# Mutations in a minibinder against a DUF732 domain-containing protein

The target is a DUF732 domain-containing protein from Mycobacteriaceae.

Target sequence: MRASIPAVASVSFSLILAATASADTDDEVFLQKLANDGIREFPHPLVQEGHSICHTIDLGPSGGGYVPDVLDRMSQTFHQWLTHQQTADLVVDSVLAYCPYDRDKLNF

Starting binder sequence: MDLKIIVEQSPDGKGAAITLEREKDGIKHTAILMYNEDDPQAMVIIKTEGPDGVIIKAFDIENTEEIRKLYLDALLKAFQQ

This is the structural model for those sequences.
């Protein structure tokens, strides 16, 4: 019997969900955004690349983090596997998921 | 210093990604071998990530069990130094 017993779960339930959702939500949101953009690859490489993109952008232009330069390098590196649009989507989705404080750097 | 190995399989069992990760002296080293049995090529990604920047290289290899094993063995050796 699929009991409705947990349906009346108490206030403490929401606190646990918030902590778990915050920890899993960044990766889940990222992967869902990528799937919506037609990028369905293995989760771990994608998550790692998202964090690396943010790391690079955080370094600033002198460290290679000027977003148009990031896009050019990634397009050249992944041209055989990603379309140009998919590469751009990956960069945008990475910033929005992992470094939203860099969002203004996407306006170039 | 710890070598981390992550293996992922596609739901249909025809593809896999093998990721090697290691941090040494503040530099994160990553190698990824990924393939789908239906493709004639597999992909290798080599990445170093440190305070001065990120370097990524990617290239195709022939997608046979023999060639994939050759590259994985070489990557494992490199990561165990």
């Amino acid at each position: 019997m699929r009991a409705s017993i947990p349906a009346v779960a108490s206030v403490s339930f929401s606190l646990i969900l918030a902590a778990t959702a915050s920890a899993d939500t960044d990766d889940e949101v990222f992967l869902q955004k990528l799937a919506n953009d037609g990028i369905r690859e293995f989760p771990h490489p994608l998550v790692q690349e998202g964090h690396s993109i943010c790391h690079t952008i955080d370094l600033g232009p002198s460290g290679g983090g000027y977003v148009p330069d990031v896009l050019d390098r990634m397009s050249q590196t992944f041209h055989q596997w990603l379309t140009h649009q998919q590469t751009a989507d990956l960069v945008v989705d990475s910033v929005l998921a992992y470094c939203p404080y860099d969002r203004d750097k996407l306006n170039f | 210093m710890d070598l981390k190995i992550i293996v992922e399989q596609s739901p249909d069992g025809k593809g896999a990604a093998i990721t090697l990760e290691r941090e040494k002296d503040g530099i994160k080293h990553t190698a990824i071998l990924m393939y789908n049995e239906d493709d004639p090529q597999a992909m290798v990604i080599i990445k170093t990530e440190g305070p001065d920047g990120v370097i990524i290289k990617a290239f195709d290899i022939e997608n046979t069990e023999e060639i994939r094993k050759l590259y994985l063995d070489a990557l494992l050796k490199a990561f165990q130094q």

Nothing here has been measured; all structures and effects on binding are a model's predictions.

## Glu21Tyr

The Glu21Tyr mutant looks, in prediction, like a far worse binder than the starting design. Binder Glu21, on strand 2, hydrogen-bonds to target His44, whereas the mutant cannot be placed reliably on the target. The bulky ring probably cannot reproduce the carboxylate's hydrogen-bond geometry. The starting design remains the running best.

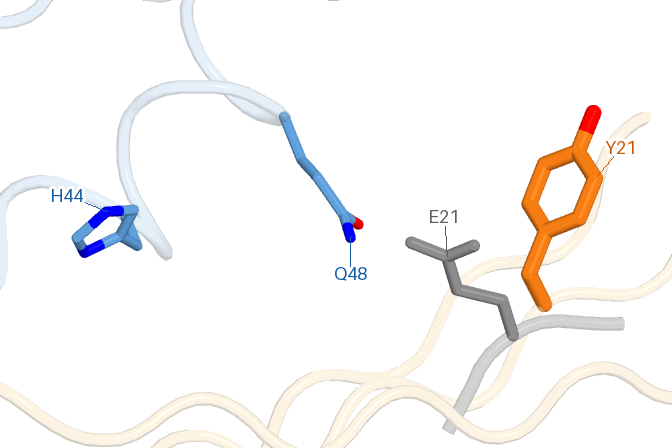
Glu21Tyr near target His44 and Gln48, with the old side chain gray, the new one orange and target residues blue. Only one of the repeated predictions is pictured each time, with dashes for its possible hydrogen bonds; a bond that most other predictions lack is treated as absent in the text.

## Gln9Glu

Once Gln9Glu is introduced, the binder is predicted to become neither tighter nor weaker. Both glutamine and glutamate at this strand 1 position only graze target Phe42, so the added charge seems to have little to act on. The mutation is not kept.

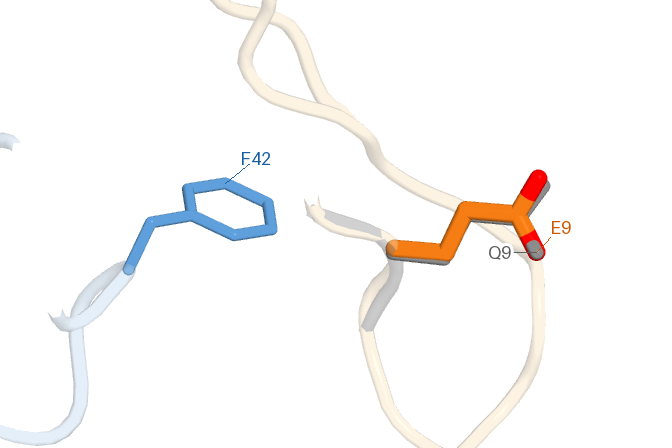
Gln9Glu near target Phe42, with the old binder overlaid on the new pose.

## Met43Ala

The Met43Ala mutant's predicted grip on the target is far looser than before. Binder Met43, on strand 4, rests against target Trp81, and with alanine no dependable binding mode emerges. A methyl group is probably too short to cover the indole ring as the long, flexible methionine does. Met43 stays.

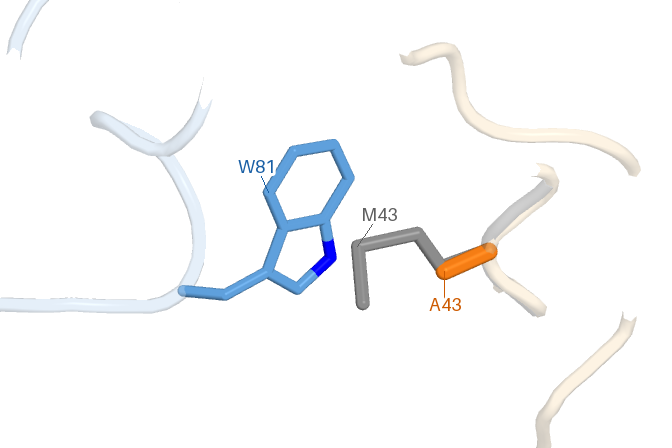
Met43Ala near target Trp81, with the mutant overlaid on the earlier pose.

## Ile45Lys

The Ile45Lys mutant is modelled as a worse binder than the running best. Binder Ile45, on strand 4, lies against target Phe78; the mutant's placement is too uncertain to assign contacts. One plausible cost is the partial burial of a charge beside a hydrophobic ring. Ile45 is retained.

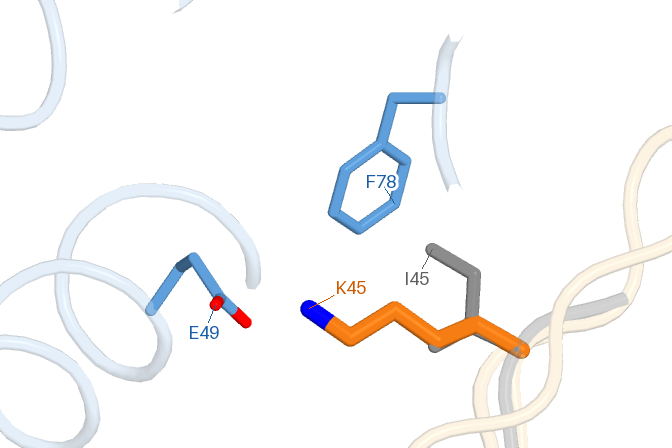
Ile45Lys near target Glu49 and Phe78, with the mutant overlaid on the earlier pose.

## Ile32Glu

With Ile32Glu introduced, predicted binding is neither tighter nor weaker. Both side chains at this strand 3 position contact target Pro45, suggesting that glutamate's methylene groups can stand in for isoleucine. Binder Met34 also reaches Pro45, while binder Glu49 loses its hydrogen bond and packing with target His55. These changes may cancel, and the mutation is not carried forward.

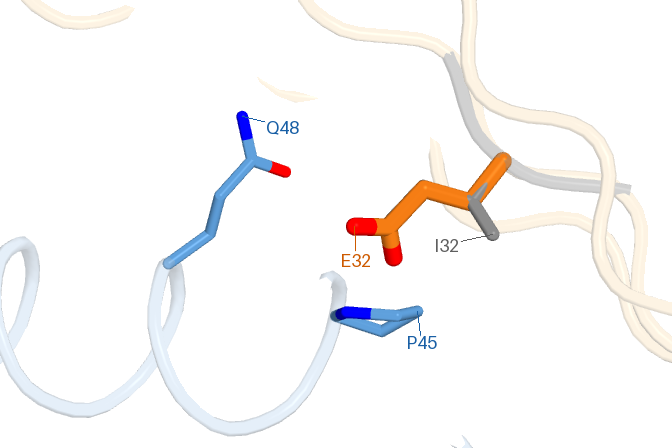
Ile32Glu near target Pro45 and Gln48, with the old binder overlaid on the new pose.

## Pro51Tyr

The Pro51Tyr mutant's computed grip is far looser than before. Binder Pro51 sits in a loop and only brushes target Leu59, yet the mutant has no well-defined placement. So slight a contact does not explain the loss; proline may shape the turn, or tyrosine may crowd the target. Pro51 stays.

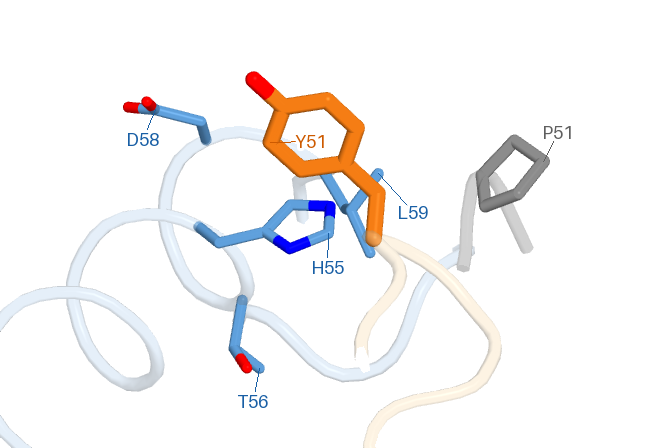
Pro51Tyr near target His55, Thr56, Asp58 and Leu59, with the mutant overlaid on the earlier pose.

## Glu21Met + Met43Arg + Glu49Ile

The Glu21Met + Met43Arg + Glu49Ile mutant looks like a far worse binder in the model. In the running best, binder Glu21 hydrogen-bonds to target His44, binder Met43 contacts target Trp81, and binder Glu49, on strand 4, packs and hydrogen-bonds with target Ser52 and His55. The mutant yields no trustworthy complex. Making two polar sites hydrophobic and a hydrophobic site charged probably mismatches the surface, although no single mutation can be blamed. None is kept.

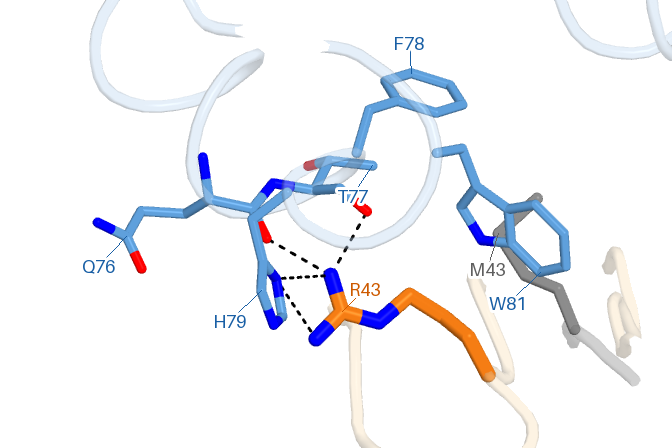
Met43Arg near target Gln76, Thr77, Phe78, His79 and Trp81.

## Ala17Ser

Once Ala17Ser is introduced, the binder is predicted to become tighter. Position 17, on strand 2, contacts target Phe42 as either residue, and binder Met34 now adds a contact with target Pro45. The hydroxyl shows no hydrogen bond to the target, so the benefit may come from a subtle adjustment of fit. This mutant becomes the running best.

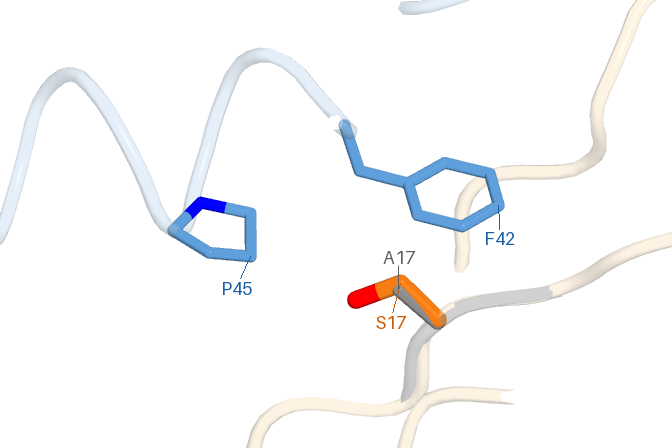
Ala17Ser near target Phe42 and Pro45, with the old binder overlaid on the new pose.

## Ile56Arg

The Ile56Arg mutant's modelled grip is tighter than before. Binder Ile56, on strand 5, contacts target Phe78. Arginine keeps that contact, extends to target Met74 and Glu49, and forms a salt bridge with the latter. The pose shifts, and binder Val54 leaves target His55. Arginine seems to suit a site where hydrophobic and acidic groups adjoin, offering an aliphatic stem and a positive tip. Arg56 is carried forward.

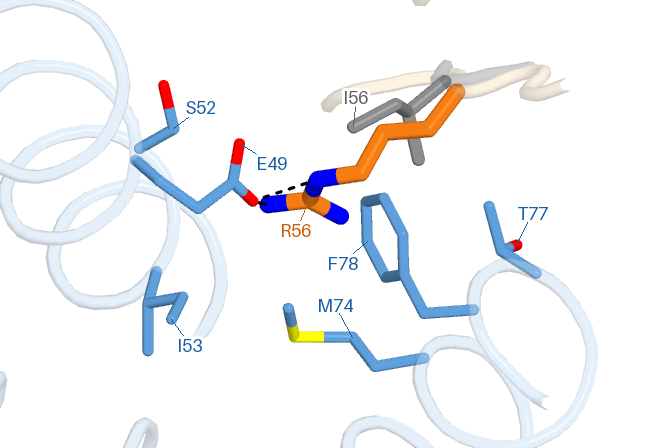
Ile56Arg near target Glu49, Ser52, Ile53, Met74, Thr77 and Phe78.

## Gly15Lys

The Gly15Lys mutant is predicted to be a better binder than the running best. Binder Gly15, on strand 2, hardly reaches target Phe42, whereas lysine lies against target Phe42 and Trp81 and forms a salt bridge with target Glu41.

As the pose shifts, binder Ser17 meets target Pro45, binder Met34 meets target Trp81, and binder Glu21 hydrogen-bonds to target Gln48. These gains apparently outweigh the packing lost by binder Ile45, Glu49 and Arg56 with target Phe78, His55 and Glu49, respectively. Lys15 is kept.

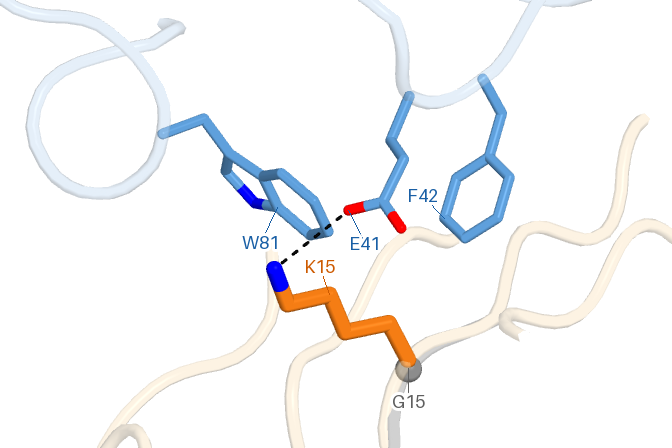
Gly15Lys near target Glu41, Phe42 and Trp81, with the old binder overlaid on the new pose.

## Ser17Ala

Once the reversion Ser17Ala is introduced, predicted binding becomes far weaker. Serine contacts target Phe42 and Pro45, but alanine retains only Phe42. Binder Met34 also loses Pro45, and binder Lys15 loses its salt bridge with target Glu41 and its contact with target Trp81, although some packing returns elsewhere. Serine may therefore support the arrangement on which Lys15 depends. Ser17 stays.

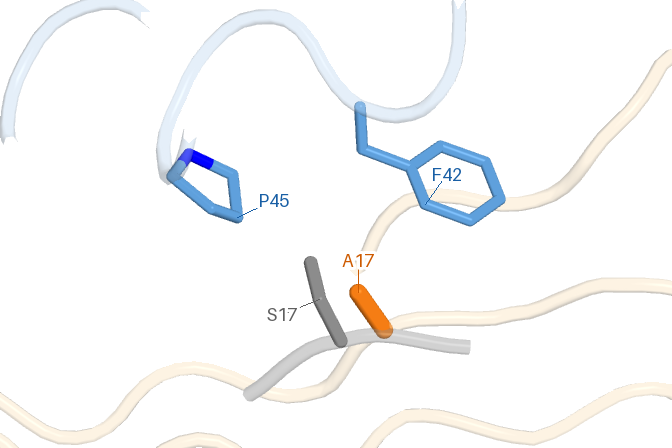
Ser17Ala near target Phe42 and Pro45.

## Ala42Asn

The Ala42Asn mutant's expected grip is far looser than before. Binder Ala42, on strand 4, makes only glancing contact with target Gln80, and the mutant cannot be positioned with confidence. The contacts leave this unexplained, though a larger polar residue might disturb the binder's own fold. Ala42 is retained.

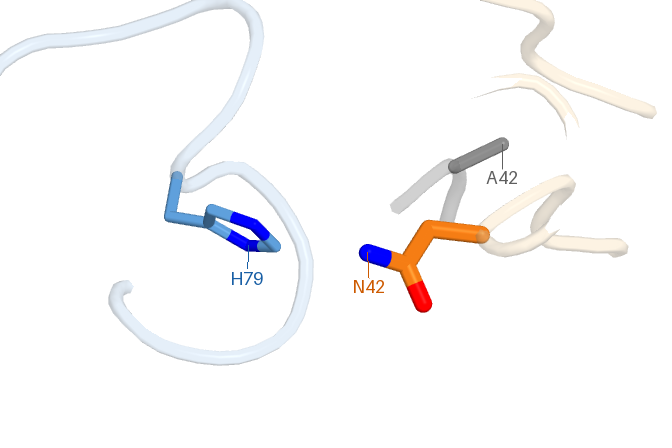
Ala42Asn near target His79.

## Asp39Asn + Gln41Lys + Val54Ile

The Asp39Asn + Gln41Lys + Val54Ile mutant looks, as modelled, like a better binder than the running best. Binder loop residue Asp39 scarcely meets target Gln80, while asparagine rests against it and hydrogen-bonds to its backbone. Binder position 41, on strand 4, keeps its own backbone hydrogen bond to Gln80. On strand 5, binder Val54 touches target His55 in the running best, whereas isoleucine contacts target Ser52 and Thr56. Binder Ile45 also gains target Glu49. The benefit cannot be assigned to one mutation, and all three are carried forward.

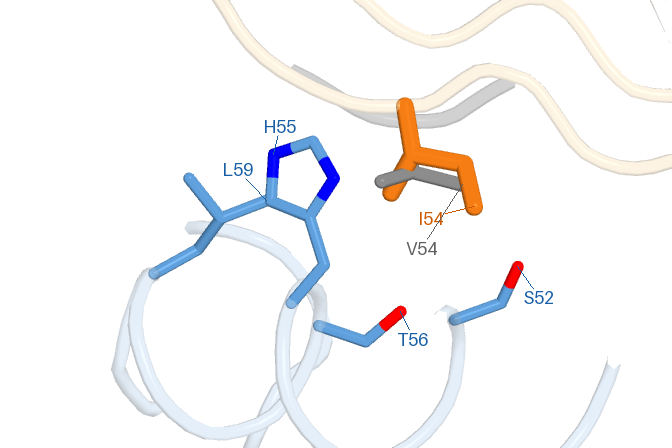
Val54Ile near target Ser52, His55, Thr56 and Leu59.

## Lys47Arg

With Lys47Arg introduced, the binder is computed to become weaker. Binder Lys47, on strand 4, forms a salt bridge with target Glu49 and hydrogen-bonds to target Ser52 and the backbone of target Gln48. Arginine preserves the first two interactions but not the backbone bond, and binder Met34 loses target Phe42. Added packing by Arg47 and binder Ile54 does not compensate. Lysine's compact ammonium group may fit this polar site better, and Lys47 stays.

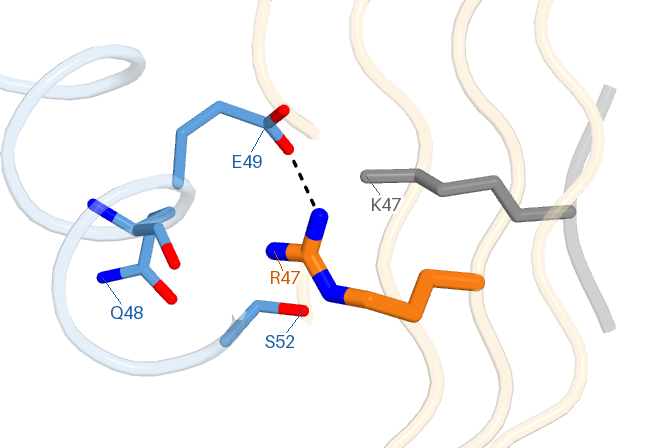
Lys47Arg near target Gln48, Glu49 and Ser52.

## Asp60Thr

The Asp60Thr mutant's predicted grip is far looser than before. Binder Asp60, on strand 5, packs and hydrogen-bonds with target His79, while threonine makes no persistent target contact. Binder Lys15 and Asn36 also lose target Trp81, and binder Asn39 loses its bond to the target Gln80 backbone. The carboxylate may help anchor the binder along this target loop. Asp60 is retained.

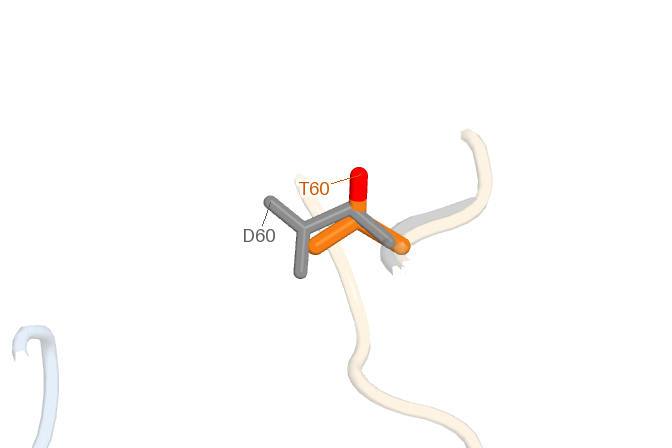
Asp60Thr, with the old binder overlaid on the new pose and no target residue close enough to draw.

## Ser10Asn

The Ser10Asn mutant is modelled as neither a better nor a worse binder than the running best. Binder Ser10, on strand 1, skims target Glu41 and Phe42, and asparagine skims only Phe42. Binder Glu8 gains target Pro43 as binder Met34 loses Phe42. The position appears peripheral in this pose, and the mutation is not kept.

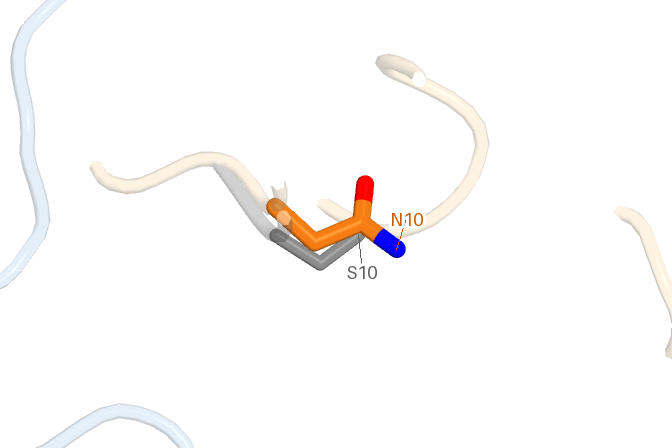
Ser10Asn, with the old binder overlaid on the new pose and no target residue near enough to show.

## Ile6Ala + Met43Gln + Ile45Leu

Once Ile6Ala + Met43Gln + Ile45Leu is introduced, predicted binding becomes far weaker. Binder position 6, on strand 1, still contacts target His44. Binder Met43 packs against target Thr77, Phe78 and Trp81, whereas glutamine instead hydrogen-bonds to the Thr77 backbone and Trp81. Binder Ile45 contacts target Glu49 and Thr77, which leucine only grazes. Despite some gains elsewhere, packing around target Phe42 and Pro45 also thins. Hydrogen bonds may be a poor substitute for hydrophobic burial here, but the mutations' effects cannot be separated. None is kept.

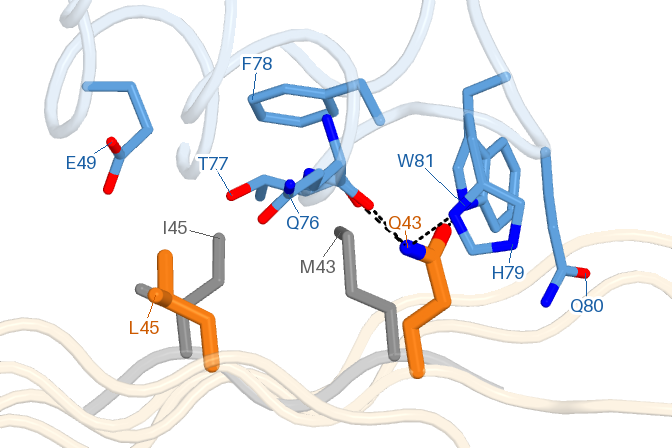
Met43Gln + Ile45Leu near target Glu49, Thr77, Phe78, Trp81 and their neighbors.

## Glu8Phe

The Glu8Phe mutant's computed grip is far looser than before. Binder Glu8, on strand 1, contacts target Phe42 and His44 and hydrogen-bonds to the His44 backbone. Phenylalanine contacts target Phe42 and Pro43 but cannot make that bond, which probably helps align the binder. Binder Lys15 and Asp60 also lose packing with target Trp81 and His79, respectively. Glu8 stays.

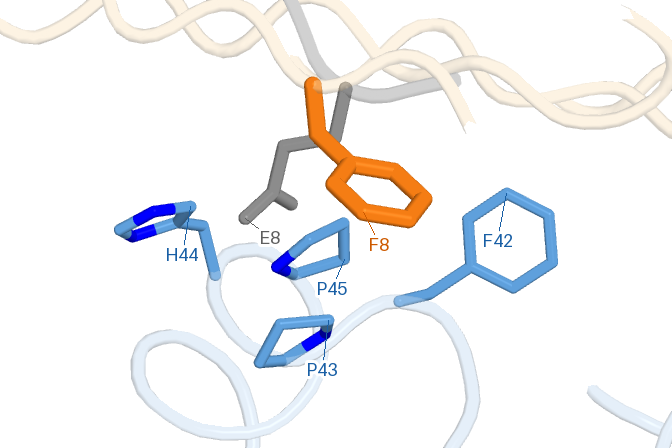
Glu8Phe near target Phe42, Pro43, His44 and Pro45.

## Gly15Lys + Ala17Ser + Asp39Asn + Gln41Lys + Val54Ile + Ile56Arg

The best design overall combines these six mutations. It is predicted to bind far better than the starting design, and its interface is modelled with confidence.

Final binder sequence: MDLKIIVEQSPDGKKASITLEREKDGIKHTAILMYNEDNPKAMVIIKTEGPDGIIRKAFDIENTEEIRKLYLDALLKAFQQ

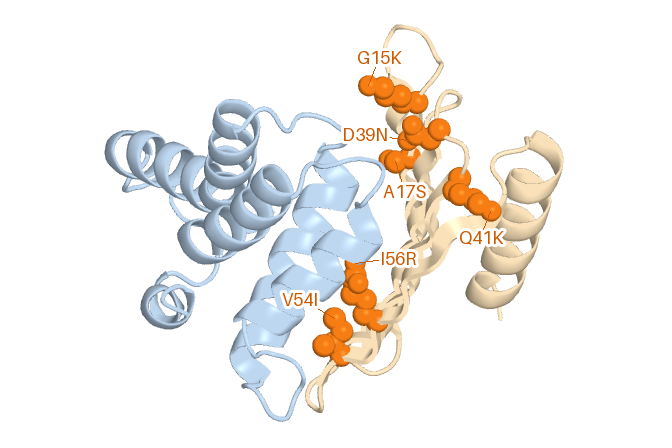
The final complex, with the target pale blue, the binder pale orange and side chains that differ from the start as orange spheres.

The predictions favor a binder sheet that covers target Phe42, Pro45, Phe78 and Trp81, using flexible hydrophobic side chains at binder positions 34 and 43 and serine at 17. Long, positive binder residues suit the borders of this patch: Lys15 and Arg56 combine packing with salt bridges to target Glu41 and Glu49, respectively.

They also favor closely matched polar partners: binder Glu8 and Glu21 for target His44, binder Lys47 for target Gln48, Glu49 and Ser52, and binder Asp60 for target His79. Binder Asn39, Lys41 and Ile54 are supported only as a group.

On the binder, the predictions argue against aromatic replacements for Glu8, Glu21 or Pro51, alanine at 17 or 43, asparagine at 42 and lysine at 45. Even the modest substitutions Lys47Arg and Asp60Thr, each of which loses a hydrogen bond to the target, are predicted to weaken binding.